A nanobody against yeast 5-hydroxyisourate hydrolase

The most distinctive residue at this site was the target's very last, a serine that ended the chain and so carried a free carboxylate. The target was 5-hydroxyisourate hydrolase from a budding yeast of the Saccharomycetales, and the binder was a nanobody of 115 residues. Every structure and outcome here came from a model, and none was checked by experiment.

The target sequence: MVDPITCHILDTTLGKPASNVIVQLYHVSDTSETAKIQQFAISRTDNDGRIKNWTFDQNNADNEKYGIQGNQWVKLVPGVYKIKFLTGKYFINQNNNRTFFPYVEIIFQVDDPDEHYHIPLLLSNHSYTTYRGS

The starting nanobody, numbered sequentially rather than by an antibody scheme: QVQLQESGGGLVQAGGSLRLSCAASGSISRNSEMTWYRQAPGKQREWVATMFGELLIVYASSVEGRFTLSRDNAKNTVYLQMNSLKPEDTAVYYCNLEQRGGYYWGQGTQVTVSS

The two are predicted to dock like this:
């Protein structure tokens, strides 16, 4: 079963999926300057450059509040989220290359918990593109 | 539930062209991902091209400039126009649709490029 938030990374410099990219998910308390940002999930992209399921911190006291039971995402909670792609580490691991983007962060809104939210990242050394996927 | 059916494969001489079709049994979302993959015998599946939504298309470096993705929403169909075909393009081509948390594959269509 696919988790309610997924991503897909394509390396447009090399023309291939970006595999083994570390990606983190955070809850964001609101959109203000003083928002609290708390990581709750992490994963790595597979050979197709995709994350379909996440690993959750078992010691996080807020897990049940945000719909996580054990290592399962059982419901999606409306709110503000941040996805963080560790792109600098990816480029270093590929060719020890410098990158303009040591990481990429995208903040997005989940309004309807019954929808699926897919975050693609088209990544090159000098640009990136995303859009709201489904 | 969406079912995908590829068509348009066949035997063609090097330098020739083919147009593959991937027809979906239901509507394709405006914010879906439609991907073509290919797999030659004994090799790992290779990413060919992805259309993100309706406008944003990326290609593998081995096919860029030769292959073109397009879609026809009225027919729920995505097309892969393959020009300047080479023997190394020989493979079974699969379409894949990702939308609304679903992840769907077709059965594949064979493309054989003779020298």
């Amino acid at each position: 079963m696919v988790d309610p938030i997924t991503c897909h990374i394509l390396d447009t410099t090399l023309g291939k999926p970006a595999s083994n990219v570390i990606v983190q998910l955070y809850h964001v308390s609101d959109t203000s300057e003083t928002a609290k940002i708390q990581q709750f999930a992490i994963s790595r992209t597979d050979n197709d450059g995709r994350i379909k399921n996440w690993t959750f911190d078992q010691n996080n006291a807020d897990n049940e509040k945000y719909g996580i039971q054990g290592n399962q995402w059982v419901k999606l909670v409306p709110g503000v989220y941040k996805i963080k792609f560790l792109t600098g580490k990816y480029f270093i691991n590929q060719n020890n290359n410098r990158t303009f983007f040591p990481y990429v962060e995208i903040i997005f809104q989940v309004d309807d918990p019954d929808e699926h939210y897919h975050i693609p990242l088209l990544l090159s050394n000098h640009s990136y593109t995303t859009y709201r996927g489904s | 539930q969406v079912q995908l059916q590829e068509s348009g494969g066949g035997l063609v001489q090097a330098g020739g062209s083919l147009r593959l079709s991937c027809a979906a049994s239901g509507s394709i979302s405006r914010n879906s991902e439609m991907t073509w993959y290919r797999q030659a015998p004994g090799k790992q599946r290779e990413w060919v091209a992805t259309m993100f939504g309706e406008l944003l298309i990326v290609y593998a470096s081995s096919v860029e400039g030769r292959f073109t993705l397009s879609r026809d929403n009225a027919k729920n169909t995505v097309y892969l126009q393959m020009n300047s075909l080479k023997p190394e393009d020989t493979a079974v081509y699969y379409c894949n649709l990702e939308q609304r948390g679903g992840y769907y594959w077709g059965q594949g269509t064979q493309v054989t490029v003779s020298s």

At the outset, the nanobody's CDR1 and CDR3 loops met that terminal serine, Ser134. Its Glu33 hydrogen-bonded to the target's His8 and His118 and formed a salt bridge with Arg50. Its Trp47, Phe52, Leu56 and Val58 covered a largely nonpolar patch around the target's Leu10 and Leu122. Each mutant was compared with its parent, the best design up to that point.

1. Changing serine 32 to alanine, in CDR1, left predicted binding about the same. The serine had only grazed the target's Tyr131 and Ser134, and the alanine still grazed Ser134. The binder's neighbouring Asn31 traded a hydrogen bond to Ser134 for one to Gly133. The hydroxyl seemed to contribute little, and the parent was kept.

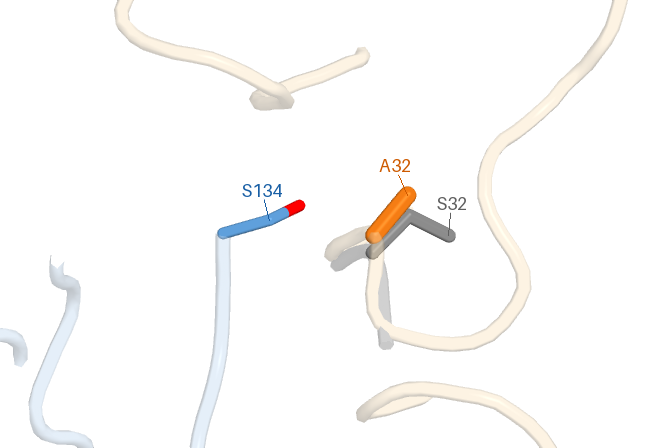
Serine 32 to alanine beside the target's Ser134, with the old side chain in gray, the new one in orange and target residues in blue. The close-ups each come from a single predicted structure, whose polar contacts are dashed; the discussion ignores those that don't recur across predictions.

2. With asparagine 31 changed to arginine, the mutant outperformed its parent in silico. The CDR1 asparagine had lain against the target's Gly133 and Ser134, hydrogen-bonding to the latter. Arginine kept backbone bonds to Ser134, added a bond to the Gly133 backbone and extended along Arg132. That extra reach, perhaps helped by the nearby terminal carboxylate, apparently outweighed having two positive side chains close together. This mutant became the parent.

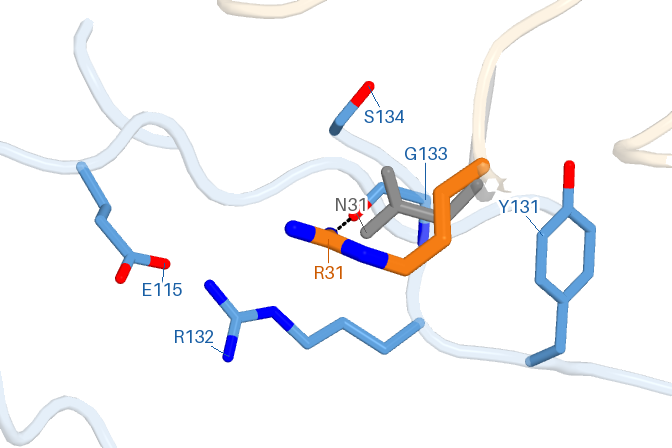
Asparagine 31 to arginine, with the target's Glu115 and Tyr131 through Ser134.

3. The substitution of phenylalanine 52 to proline, in CDR2, was predicted to weaken binding. The aromatic ring had spanned the target's Leu10, Pro120, Leu122 and Tyr131. Proline no longer reached Leu10, although the binder's Thr50 now did, and Arg31 lost its bond to Gly133. A small ring probably could not fill this broad hydrophobic surface, so phenylalanine stayed.

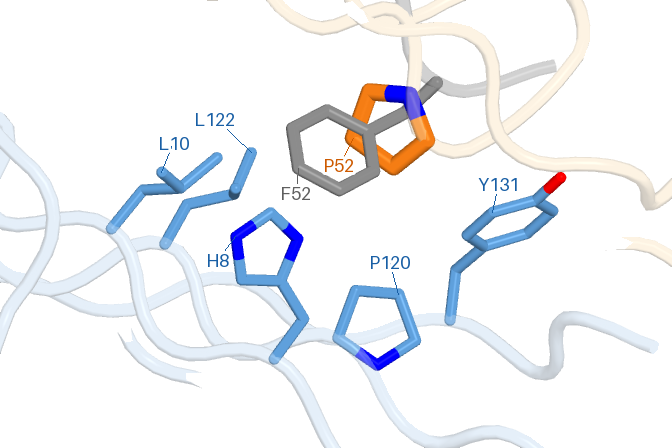
Phenylalanine 52 to proline, with the target's His8, Leu10, Pro120, Leu122 and Tyr131.

4. A mutant combining serine 29 to lysine, arginine 31 to histidine and glycine 101 to asparagine was far less likely to bind, by the model. All three parent residues had been near the target's Ser134, with Arg31 holding the tail closely and the others making only glancing contact. The mutant could not be placed reliably on the target, and no single substitution could be blamed. None was retained.

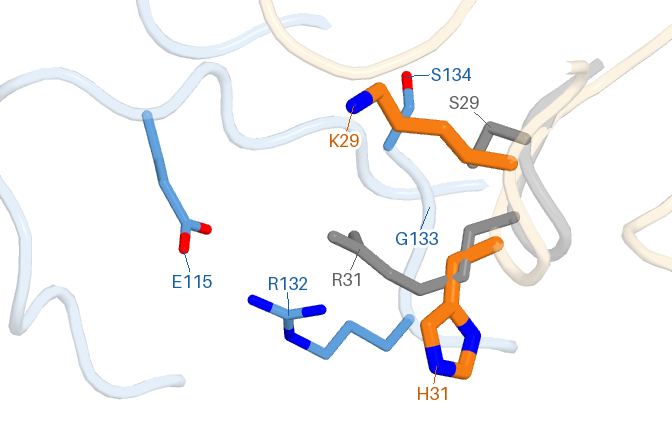
Arginine 31 to histidine and serine 29 to lysine, with the target's Glu115, Arg132, Gly133 and Ser134.

5. On its own, arginine 31 to serine was predicted to weaken binding sharply. The model again found no dependable arrangement of the two proteins. Serine is polar but short and uncharged, and presumably could not cover the target's Arg132 to Ser134 as arginine had, or even the smaller stretch that asparagine had covered. Arginine remained.

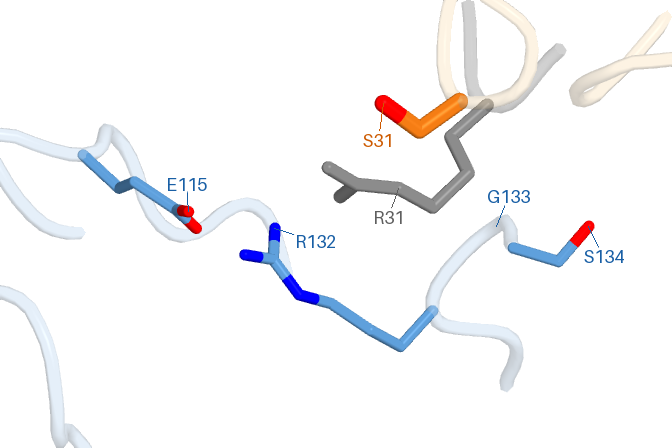
Arginine 31 to serine, with the target's Glu115, Arg132, Gly133 and Ser134.

6. In CDR3, arginine 100 to glycine underperformed in silico. The arginine had hydrogen-bonded to the target's Ser134 through its backbone, whereas glycine only brushed Ser134 and His116. Glycine has the same backbone groups, so the likely cause was a looser loop that no longer held them in place. A new contact between the binder's Val58 and the target's Thr12 did not compensate, and the parent stood.

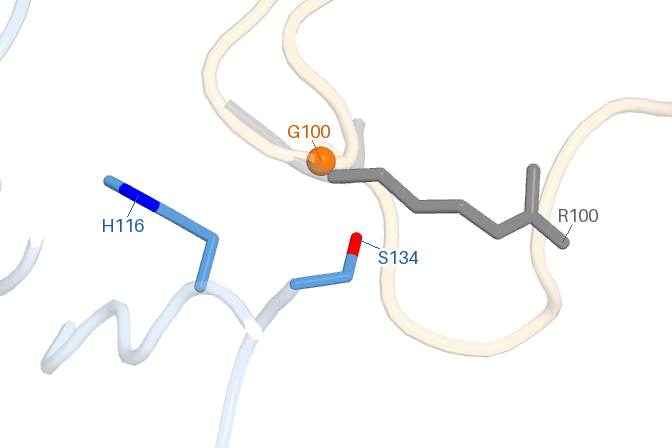
Arginine 100 to glycine, with the target's His116 and Ser134.

7. Next door, glycine 101 to methionine made the design much less likely to bind, by the model. The glycine had sat lightly against the target's Val2, His116 and Ser134, and with methionine no trustworthy complex emerged. There may have been no room for a long side chain, or the loop may have needed a backbone conformation that glycine adopts most easily. The substitution was dropped.

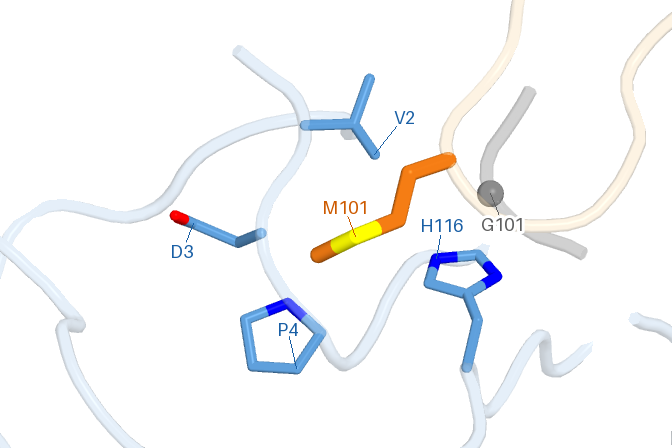
Glycine 101 to methionine, with the target's Val2, Asp3, Pro4 and His116.

8. Predicted binding weakened when CDR1 was changed from serine 29 to isoleucine. The serine had just reached the target's Ser134, and isoleucine made no lasting contact. The binder's Arg31 also lost its contact with Arg132 and its bond to Gly133, though Leu55 picked up Tyr131. A branched, hydrophobic residue may have shifted the loop that presented Arg31. The parent was unchanged.

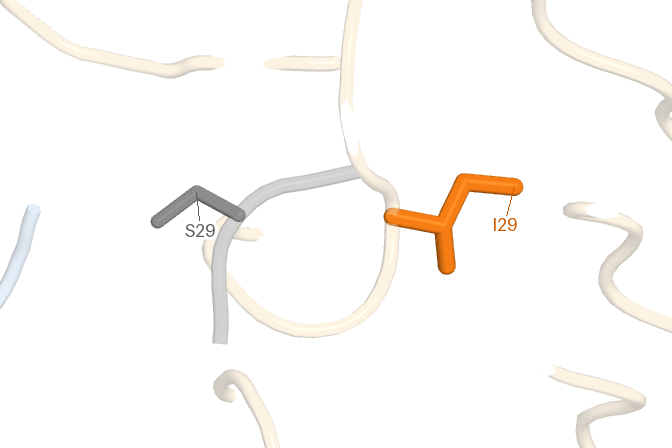
Serine 29 to isoleucine, with the old binder laid onto the new pose and no target residue near enough to draw.

9. The mutant carrying tyrosine 103 to tryptophan, in CDR3, underperformed its parent in silico. Both rings rested against the target's Arg50 and Lys52, but only tyrosine hydrogen-bonded to Arg50. Its hydroxyl can accept a bond from arginine, whereas the indole NH is a donor, which plausibly explained the difference. Tyrosine was kept.

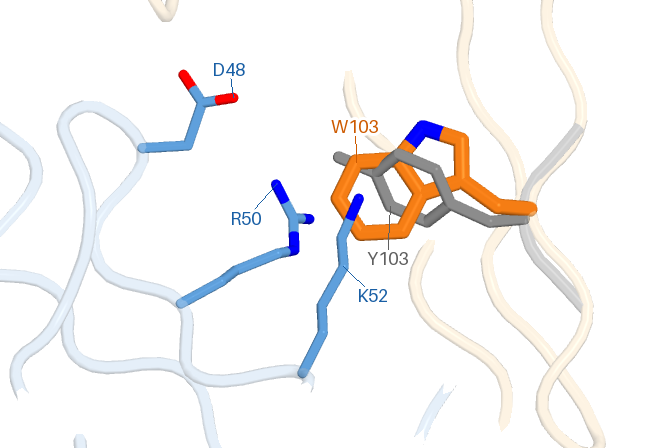
Tyrosine 103 to tryptophan, with the target's Asp48, Arg50 and Lys52.

10. Together, serine 32 to lysine, tyrosine 59 to isoleucine and glycine 101 to aspartate were predicted to weaken binding greatly. The original residues had all touched the target only lightly. Lys32 now skimmed the target's Gly133, while Ile59 and Asp101 held no consistent contact. The binder's Arg31 lost hydrogen bonds to Gly133 and Ser134, and its Gly53 lost one to Tyr131, although Glu98 gained one to Thr6. The grip on the tail seemed to have loosened, but the substitutions could not be separated, and all were discarded.

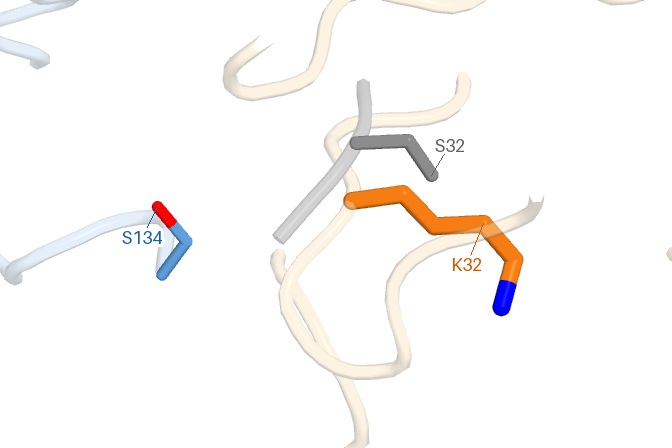
Serine 32 to lysine, with the target's Ser134.

11. With glutamate 98 changed to phenylalanine, the mutant far outperformed its parent in silico. This CDR3 glutamate had formed a salt bridge with the target's Arg50 in the starting design, but in the current parent it merely leaned on His118. Phenylalanine lay against both His116 and His118, suggesting that the histidine rings suited an aromatic partner better than a carboxylate. Elsewhere, the binder's Tyr37 gained a hydrogen bond to Asp48, Gly101 gained a backbone bond to Ser134, and Val58 reached Thr12. Its Arg45 lost a salt bridge to Asp48, and Arg31 lost its bond to Gly133. The mutant was carried forward as the parent.

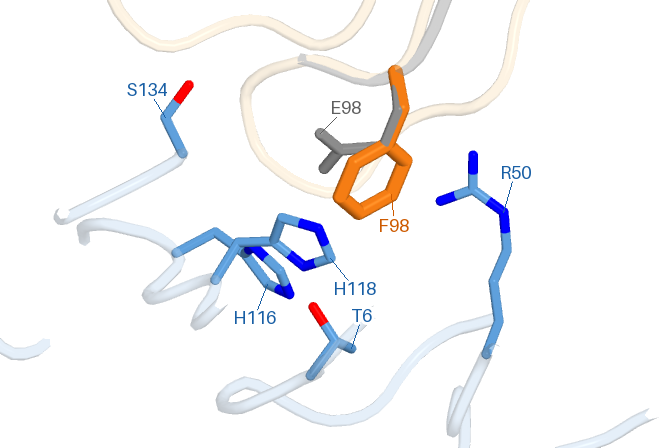
Glutamate 98 to phenylalanine, with the target's Thr6, Arg50, His116, His118 and Ser134.

12. The combination of serine 29 to aspartate, glycine 53 to alanine and glutamate 54 to phenylalanine was predicted to strengthen binding. Asp29 only grazed the target's Ser134, as serine had. In CDR2, Ala53 kept the backbone hydrogen bond to the target's Tyr131 and added close contact with it, and Phe54 settled against the same tyrosine, where glutamate had made no stable contact. Meanwhile, the binder's Arg31 and Arg100 each gave up a bond to Ser134. Better burial of Tyr131 was a reasonable explanation, though no one substitution could be credited. All three passed into the new parent.

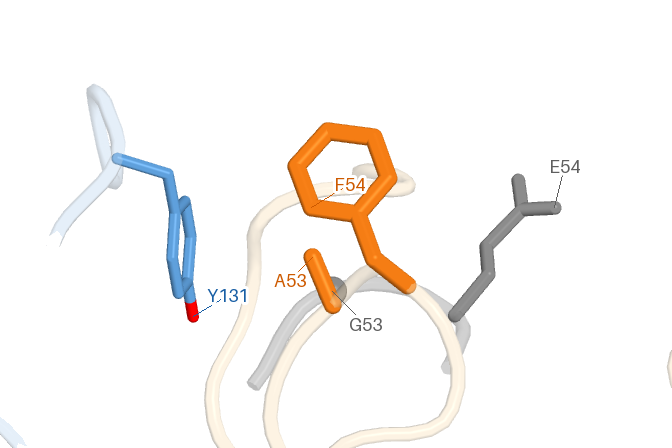
Glycine 53 to alanine and glutamate 54 to phenylalanine, with the target's Tyr131.

13. By the model, glutamine 99 to leucine left the nanobody less likely to bind. Both residues, at this CDR3 position, made only marginal contact with the target's Ser134, and nothing else changed at the interface. The contacts did not explain the result, and glutamine was retained.

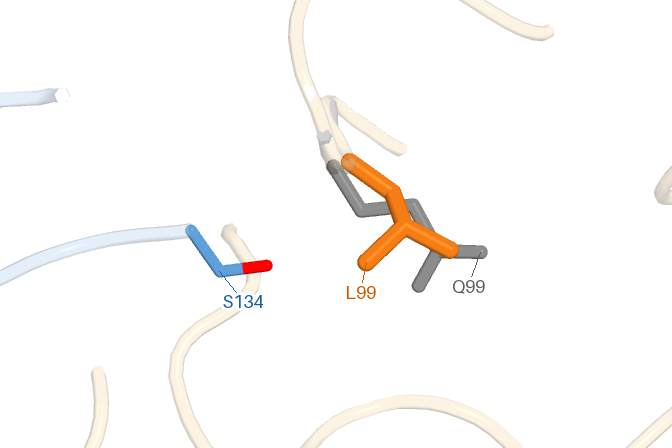
Glutamine 99 to leucine, with the target's Ser134.

14. At the same position, glutamine 99 to histidine underperformed in silico. Histidine, too, only brushed the target's Ser134, so the contacts again offered no reason. With a nonpolar and a polar replacement both falling short, glutamine may have been supporting the shape of the loop. It stayed in place.

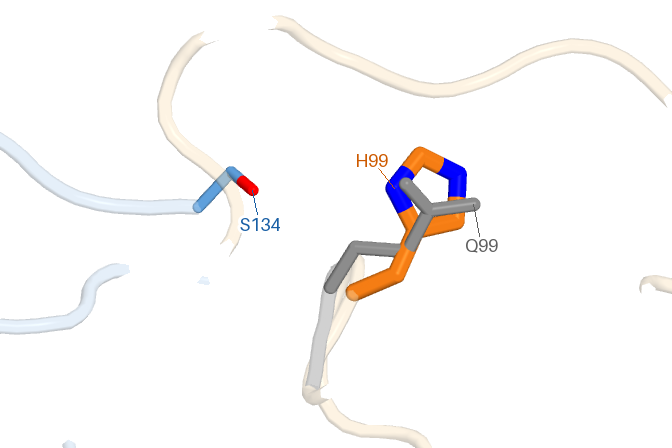
Glutamine 99 to histidine, with the target's Ser134.

15. Changing phenylalanine 98 to asparagine was predicted to weaken binding. In this parent the ring rested on the target's His118, while asparagine made only faint contact with Arg50, His118 and Ser134. As with the original glutamate, a smaller polar group seemed a poorer partner for the histidine than a flat aromatic face. Phenylalanine was kept.

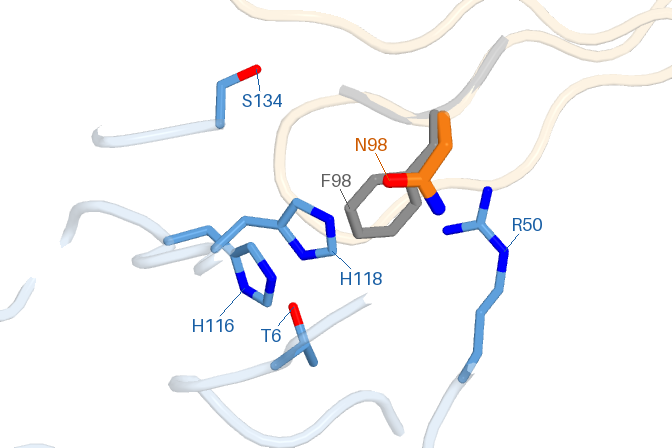
Phenylalanine 98 to asparagine, with the target's Thr6, Arg50, His116, His118 and Ser134.

16. The alanine 53 to proline mutant was less likely to bind than its parent, by the model. Proline still touched the target's Tyr131, but the backbone hydrogen bond disappeared, as did the contact between the binder's Phe54 and that tyrosine. Proline lacks the backbone NH that glycine and alanine offer, and its rigidity may have reshaped CDR2. Arg31 regained a backbone bond to the target's Ser134, but this was not enough, and alanine remained.

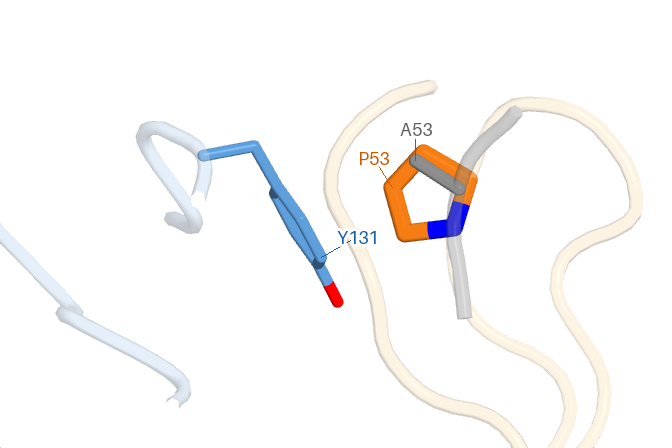
Alanine 53 to proline, with the target's Tyr131.

17. A CDR3 mutant with phenylalanine 98 to aspartate, arginine 100 to serine and glycine 101 to lysine underperformed by a wide margin in silico. The parent had used Phe98 against the target's His118, and the backbones of Arg100 and Gly101 to bind Ser134. The model could not settle on a binding mode for the mutant. Each position had been sensitive when changed alone, but their shares here were unknown. The parent was retained.

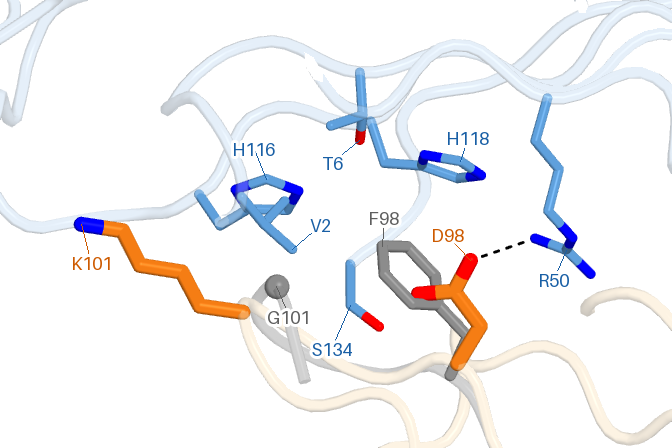
Phenylalanine 98 to aspartate and glycine 101 to lysine, with the target's Val2, Thr6, Arg50, His116, His118 and Ser134.

18. Binding was predicted to be far weaker with arginine 31 to glutamate, valine 58 to threonine and phenylalanine 98 to threonine. Arg31 had lain along the target's Arg132 and Gly133, Val58 against Leu10, Thr12 and Leu122, and Phe98 against His118. No credible complex remained. Glutamate might have been expected to pair with Arg132, but any such benefit did not rescue a mutant altered in three parts of the interface. These substitutions were set aside.

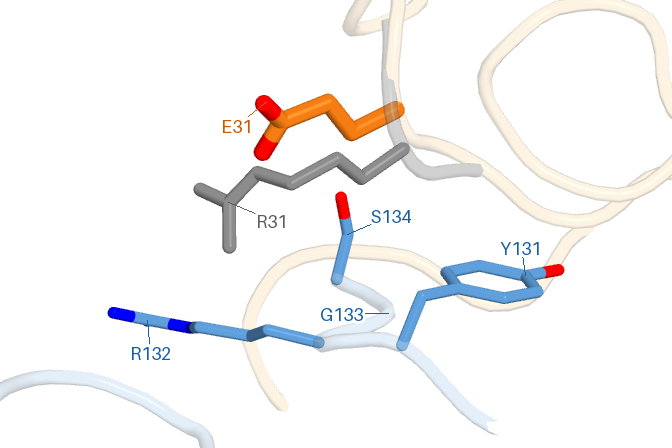
Arginine 31 to glutamate, with the target's Tyr131 through Ser134.

The best design overall was therefore mutant 12, which carried Asp29, Arg31, Ala53, Phe54 and Phe98. It far outperformed the starting nanobody in silico, and its interface was modelled with confidence.

Its sequence: QVQLQESGGGLVQAGGSLRLSCAASGSIDRRSEMTWYRQAPGKQREWVATMFAFLLIVYASSVEGRFTLSRDNAKNTVYLQMNSLKPEDTAVYYCNLFQRGGYYWGQGTQVTVSS

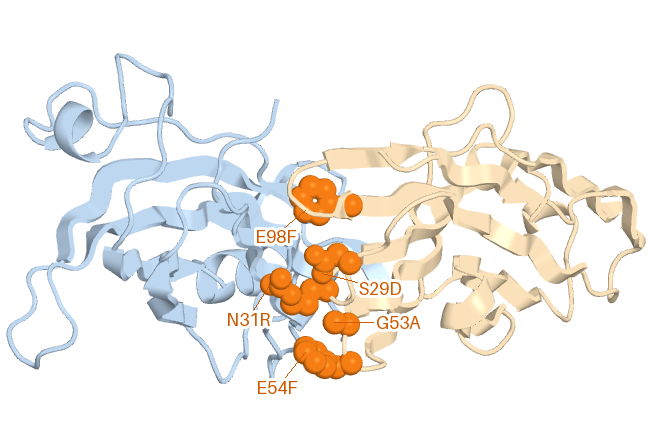
The whole final complex, with the target in pale blue, the binder in pale orange and the side chains that differed from the start as orange spheres.

Taken together, the predictions favored aromatic and hydrophobic cover for the target's exposed rings and leucines. They preferred phenylalanine at binder position 98, against His118, and at 52, across Leu10, Pro120, Leu122 and Tyr131. Ala53 and Phe54 enclosed Tyr131, although they were introduced only together and with Asp29. The binder's Trp47, Leu56 and Val58 completed the nonpolar surface, and its Glu33 bound His8, His118 and Arg50, but none of these was tested alone.

At the target's tail, the predictions favored a long, positive arginine at binder position 31, and a CDR3 with Gln99, Arg100 and Gly101, the last two offering their backbones to Ser134. Beside the target's Arg50, they favored tyrosine at 103, with its hydrogen-bonding hydroxyl. They argued against proline at 52 or 53, serine at 31, isoleucine at 29, glycine at 100, a bulky side chain at 101, and smaller polar residues at 98.